# Nanobody mutations at the surface of a DUF6881 protein

A tryptophan on a strand is the most distinctive residue of this site on a DUF6881 domain-containing protein from Alphaproteobacteria. Nearby, a helix presents leucines among charged and polar side chains.

Target sequence: MPSLKLPTYFGLPWPEPDLPPGEPEWMYYEIDVSRDAVCRSIEVFPDGRIERNSIEIEERGGRDCPSLIDVALKDGFEGTEPREMSRADFEKLWLNGVDTPFWNVG

Starting nanobody: EVQLVESGGGTVQPGGSLRLSCEVSGTISRNAVMGWDRQAPGKQRELVATISGGGVTYYADSVKGRFAISRDKDKNTVYLEMNNLKPEDTAVYYCDVLQLYGDYGGTESSWGQGTQVTVSS

Co-folded model of the target and the binder:
Amino acid sequence: MPSLKLPTYFGLPWPEPDLPPGEPEWMYYEIDVSRDAVCRSIEVFPDGRIERNSIEIEERGGRDCPSLIDVALKDGFEGTEPREMSRADFEKLWLNGVDTPFWNVG
Amino acid sequence: EVQLVESGGGTVQPGGSLRLSCEVSGTISRNAVMGWDRQAPGKQRELVATISGGGVTYYADSVKGRFAISRDKDKNTVYLEMNNLKPEDTAVYYCDVLQLYGDYGGTESSWGQGTQVTVSS
């Protein structure tokens, strides 16, 4: 039996009851189980702003990016309650997102 | 639960203009993404334009520079200004809303019944 049951596209809320200023209220992920990787991420903020990142966007900074997270999928999402979403919904959020790679903090 | 009602479709000559409107009833979140899809006979439904809660817009390449999406922040209304219309723009146009809600990051898409746009000489 598989030890990890993450959907390919899913969402999670900010994990704490209080949302600190400047943090997203919703986070969405595209994963690839065969690569044990997060391939794209989306963050949605209370004012409706959408930020996005991907392996491809990260690699524009000149570094290899095997995943948007530094740990295995199992460890990164342990104890969470992923909410599956359709690819179509993910793409719509993605298209409205602004590229926000980790190497570009401004 | 939301209801979407499109209007403003019709028949125009090539080079003409139309303005579509979509009124959304019910409560939608500030972070909802609103937009327009279209479907021509015998073709798959395609995304035309979207606008985020933050006002960022997206356009399909086939309409970029000719179409403009906007929303009225106070009225739950989204518009599509269509200029320099071409026969290939002929389709049923659907308004849609992607809502972001639920205690655990859920999403829900809703769309209307569509409005016909026909571009012919």

Every structure and binding effect described here was computed, not measured. Each mutant was made from the template, meaning the best design up to that point, and compared with it. All mutations were in the nanobody.

1. Asparagine in place of Gly53, isoleucine in place of Tyr58 and methionine in place of Tyr101 weakened the modelled interaction. In CDR2, Ile58 still lay against target Leu95 and also reached Asn96, but binder Val56 lost its backbone hydrogen bond to that asparagine. The other two positions stayed peripheral.

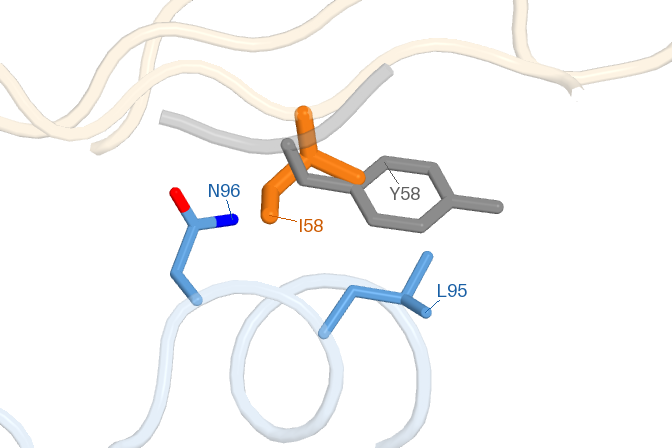
Isoleucine (orange) in place of Tyr58 (gray), with target Leu95 and Asn96 (blue). The close-ups each come from a single predicted structure, whose polar contacts are dashed; the description keeps to bonds found in a majority of the models.

2. With aspartate in place of Ser52, tryptophan in place of Tyr58 and glycine in place of Asp96, the modelled interaction got weaker. The CDR2 replacements kept their contacts with target Asn96 and Leu95, while glycine removed CDR3's salt bridge to target Lys92. The cost could not be assigned to one mutation.

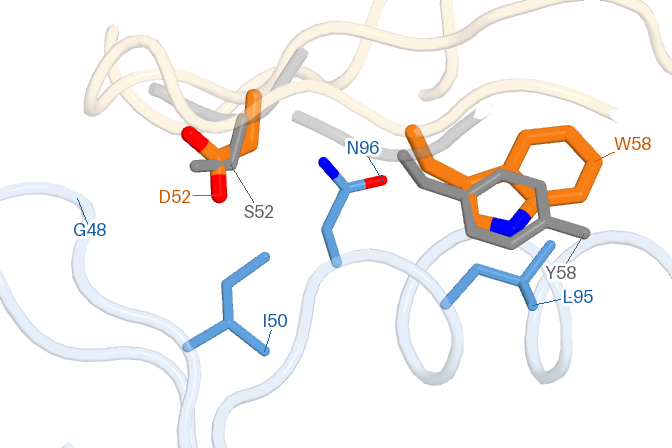
Aspartate in place of Ser52 and tryptophan in place of Tyr58, with target Leu95 and Asn96.

3. Phenylalanine in place of Leu98 and asparagine in place of Gly102 gave a weaker modelled interaction. The ring occupied leucine's spot against target Asp89, Lys92 and Leu93, but binder Thr50, Thr107 and Ser109 each lost a contact, suggesting that its bulk disturbed the surrounding fit. Position 102 still only grazed target Trp26.

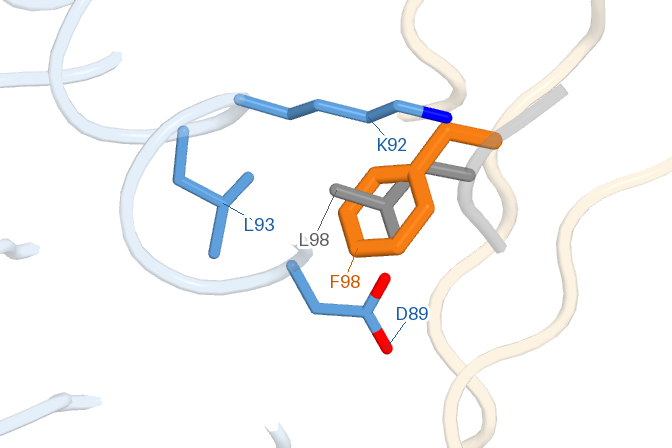
Phenylalanine in place of Leu98, with target Asp89, Lys92 and Leu93.

4. Tyrosine in place of Thr50 and glycine in place of Asp96 left the modelled interaction about the same. Tyr50 rested on target Lys92 and made a backbone hydrogen bond with target Asn96. The salt bridge to Lys92 vanished, so either it contributed little or the tyrosine compensated.

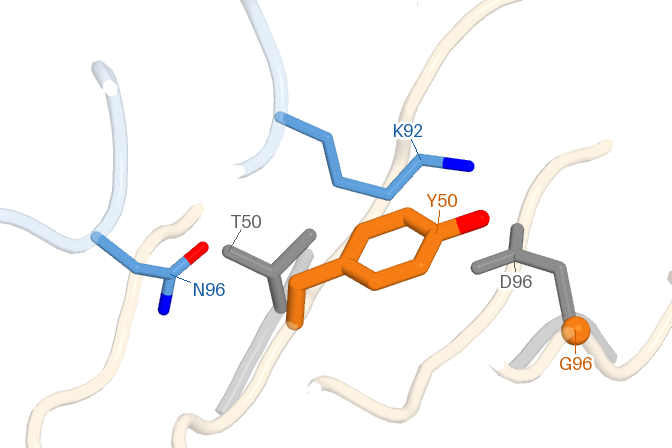
Tyrosine in place of Thr50 and glycine in place of Asp96, with target Lys92 and Asn96.

5. Glycine in place of Tyr58 and aspartate in place of Leu100 made the modelled interaction far weaker. No reliable binding arrangement emerged. Leu100 had nestled against target Trp26, Val44 and Leu93, a hydrophobic patch where burying a charge was probably costly, and glycine removed the ring that had covered target Leu95.

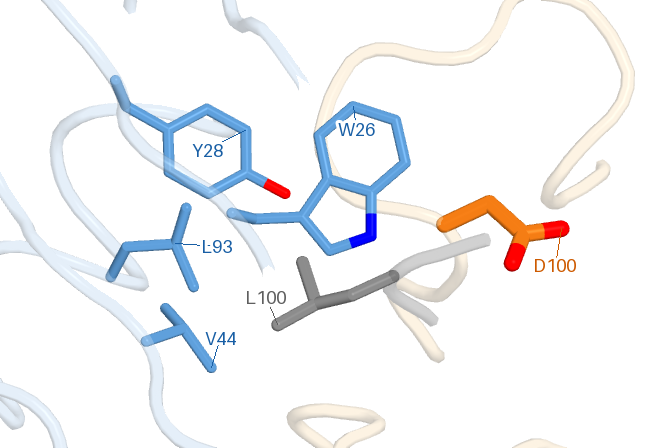
Aspartate in place of Leu100, with target Trp26, Val44 and Leu93.

6. The mutant with isoleucine in place of Asn31, aspartate in place of Val33 and isoleucine in place of Gly102 had a weaker modelled interaction. CDR1 gave up Asn31's hydrogen bond to target Glu25, along with packing on target Val44 and Lys92. New contacts, including Asp33's hydrogen bond to target Asn96 and Ile102 against target Trp26, apparently fell short of compensating.

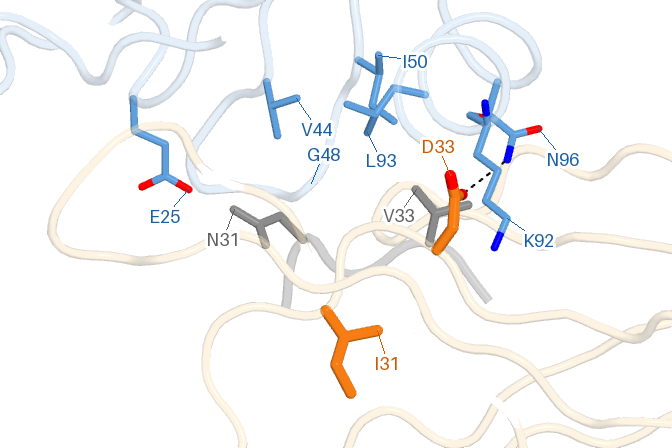
Aspartate in place of Val33 and isoleucine in place of Asn31, with target Glu25, Val44, Lys92 and Asn96.

7. Threonine in place of Val56 and aspartate in place of Tyr104 strengthened the modelled interaction, and this mutant became the template. Where tyrosine had leaned on target Arg83, aspartate formed a salt bridge, a plausible source of the gain. Thr56 also traded a backbone hydrogen bond for packing on target Asn96, and binder Arg30 hydrogen-bonded to the backbone of target Pro46.

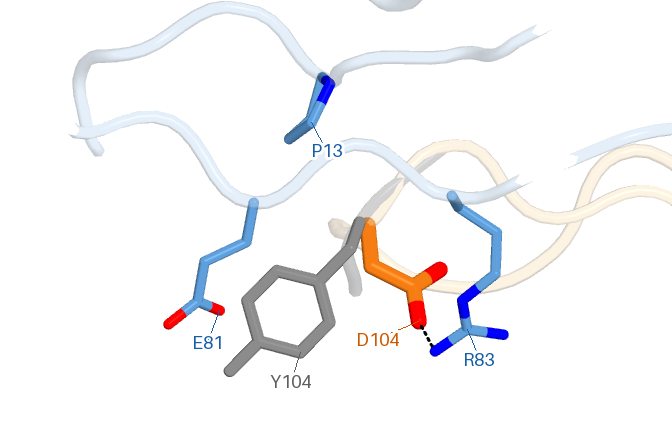
Aspartate in place of Tyr104, with target Pro13, Glu81 and Arg83.

8. With alanine in place of Gly54, isoleucine in place of Leu100 and glutamate in place of Gly102, the modelled interaction got stronger, and all three were carried forward. Ala54 settled against target Gly48 and Arg49, while Ile100 touched target Trp26 as well as Val44 and Leu93. Better packing, and a new backbone hydrogen bond from Gly105 to target Tyr28, may have outweighed the backbone bonds lost at positions 54 and 102.

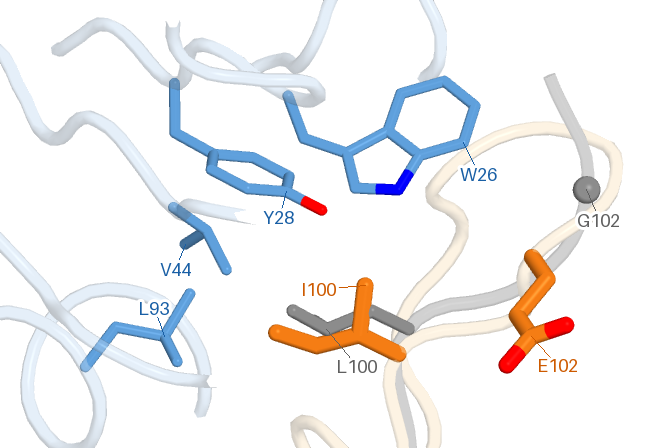
Isoleucine in place of Leu100 and glutamate in place of Gly102, with target Trp26, Val44 and Leu93.

9. Lysine in place of Arg30 and glutamate in place of Asp96 made no appreciable difference to the modelled interaction, so the template stood. Both conserved charge, but only Glu96 kept its salt bridge, to target Lys92. Lys30 touched target Pro46 without arginine's backbone hydrogen bond there or its bridge to target Glu25.

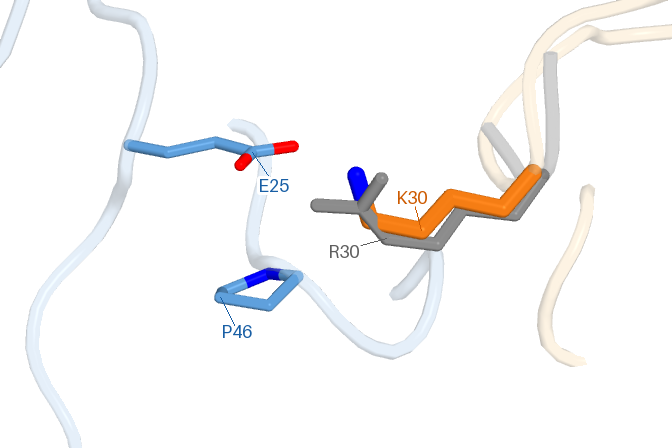
Lysine in place of Arg30, with target Glu25 and Pro46.

10. Isoleucine in place of Glu102 and tyrosine in place of Gly105 weakened the modelled interaction. Ile102 stayed marginal, while the tyrosine spread across target Gly11, Leu12, Pro13, Trp26 and Arg83. Binder Asp104 lost its packing on that arginine, perhaps crowded by the ring, and Arg30 lost its bridge to target Glu25.

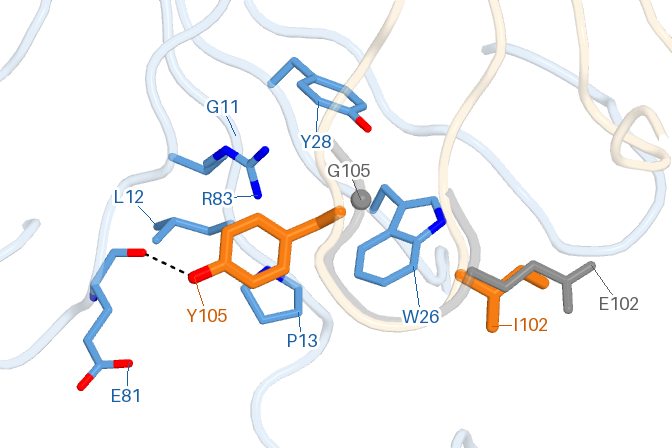
Tyrosine in place of Gly105 and isoleucine in place of Glu102, with target Pro13, Trp26 and Arg83.

11. With tyrosine in place of Ser52, tryptophan in place of Ile100 and tyrosine in place of Ser109, the modelled interaction became far weaker. The nanobody could not be placed with confidence. Three large aromatics probably overfilled the spaces where smaller residues had met target Asn96, the Trp26 patch and Asp89.

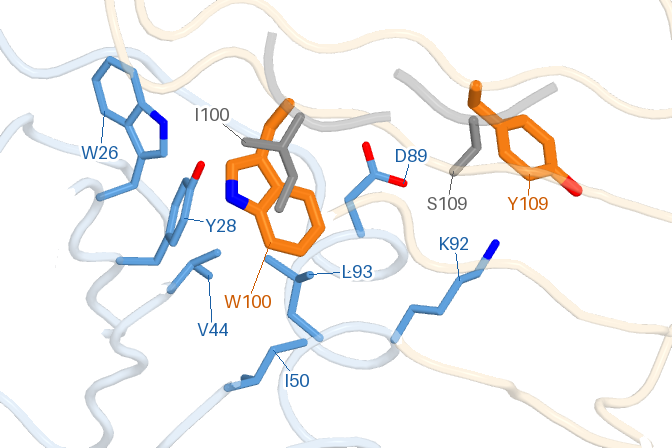
Tryptophan in place of Ile100 and tyrosine in place of Ser109, overlaid on the template's pose, with target Trp26, Val44 and Asp89.

12. Threonine in place of Gly53 and glutamate in place of Leu98 produced a weaker modelled interaction. Glu98 kept leucine's neighbours on the helix but brought a negative charge close to target Asp89, making repulsion a likely cause. Thr53 scarcely reached the target.

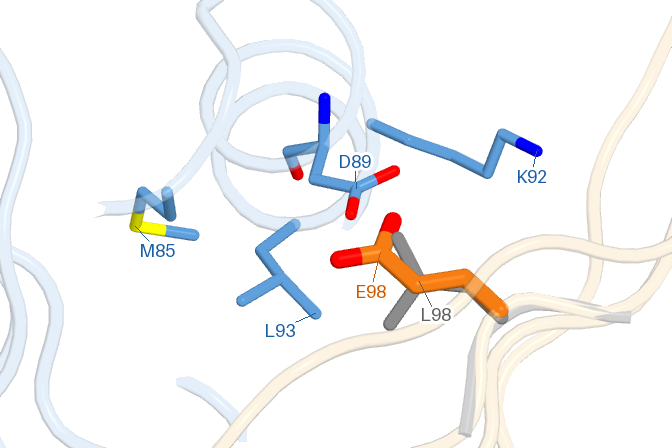
Glutamate in place of Leu98, with target Asp89, Lys92 and Leu93.

13. Alanine in place of Gly53 and threonine in place of Ser109 gave a stronger modelled interaction and a new template. Each added a methyl group: Ala53 only brushed target Gly48, and Thr109 preserved the hydrogen bond to target Asp89. These contacts did not explain the gain, although binder Asn31 acquired a hydrogen bond to the backbone of target Phe45.

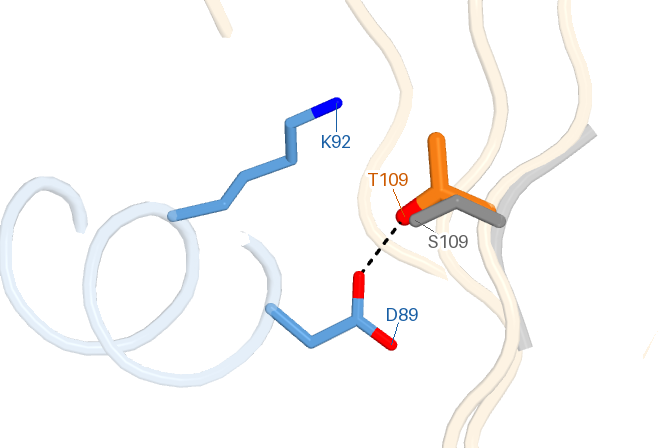
Threonine in place of Ser109, with target Asp89 and Lys92.

14. Valine in place of Ala54, asparagine in place of Asp104 and alanine in place of Thr107 left the modelled interaction weaker. Val54 kept alanine's contacts, pointing suspicion at CDR3. There, neutral Asn104 could not form the salt bridge to target Arg83, and Ala107 lost threonine's hydrogen bond to target Asp89 and close packing on target Tyr28 and Met85.

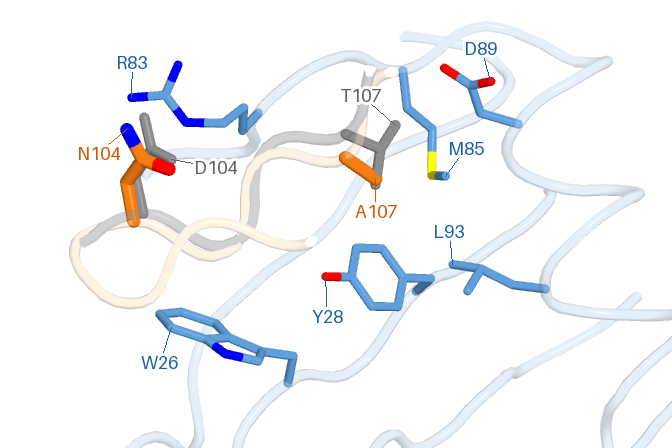
Alanine in place of Thr107 and asparagine in place of Asp104, with target Tyr28, Arg83, Met85 and Asp89.

15. Serine in place of Thr50, glutamate in place of Tyr58 and phenylalanine in place of Glu102 greatly weakened the modelled interaction. All three kept their partners, though binder Asn31 and Thr56 lost hydrogen bonds to target Phe45 and Asn96, respectively. Glutamate probably suited the target's nonpolar Leu95 poorly, but the contacts hardly explained so large a drop.

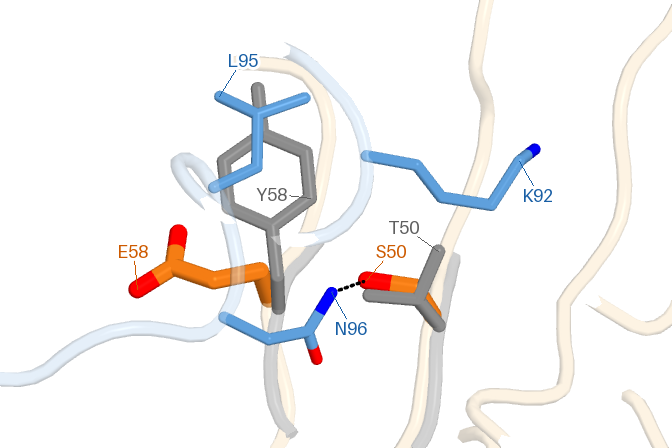
Glutamate in place of Tyr58 and serine in place of Thr50, with target Lys92, Leu95 and Asn96.

16. With aspartate in place of Asn31 and isoleucine in place of Asp96, the modelled interaction was essentially unchanged, and the template stayed. Asp31 remained against target Val44 but sat near the like charge of Glu25, while Ile96 replaced the salt bridge to target Lys92 with packing. Why the charge clash was tolerated was unclear.

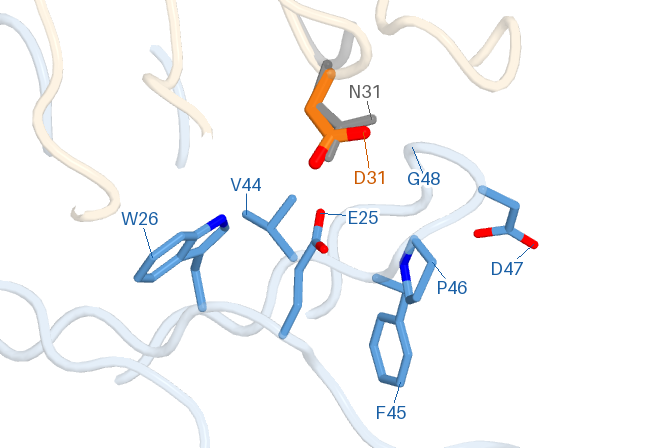
Aspartate in place of Asn31, with target Glu25, Val44 and Phe45.

The best design was mutant 13, whose modelled interaction was far stronger than the starting nanobody's. It had accumulated Ala53, Ala54, Thr56, Ile100, Glu102, Asp104 and Thr109.

Final sequence: EVQLVESGGGTVQPGGSLRLSCEVSGTISRNAVMGWDRQAPGKQRELVATISAAGTTYYADSVKGRFAISRDKDKNTVYLEMNNLKPEDTAVYYCDVLQIYEDDGGTETSWGQGTQVTVSS

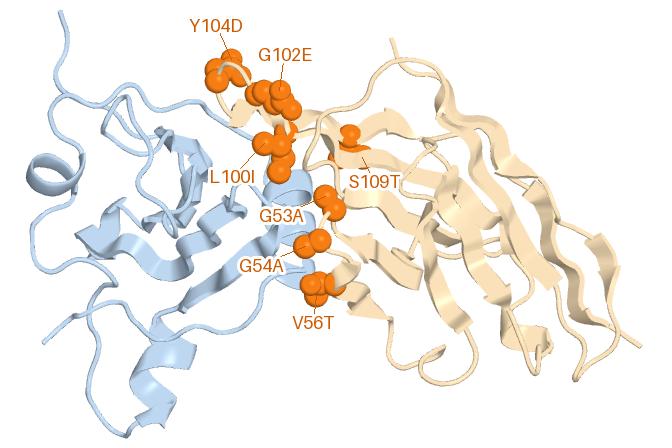
The final complex, with the target pale blue, the binder pale orange and side chains that differ from the start as orange spheres.

Because mutations always came in groups, the preferences at single positions remain inferences. In CDR3, the predictions favored medium-sized aliphatic residues on the hydrophobic surface: leucine at 98 against the target helix, and isoleucine at 100 against target Trp26 and Val44. Around these they favored an acid at 104 for target Arg83, and small hydroxyl side chains at 107 and 109 for target Asp89. Support came from Asn31 beside target Glu25, Ala54 against target Gly48 and Arg49, and Tyr58 over target Leu95, whereas the salt bridge from binder Asp96 appeared replaceable. The predictions argued against acids or large aromatics at binder positions 98 and 100, against replacing Tyr58, and against adding bulk at 105, even when it touched more of the target.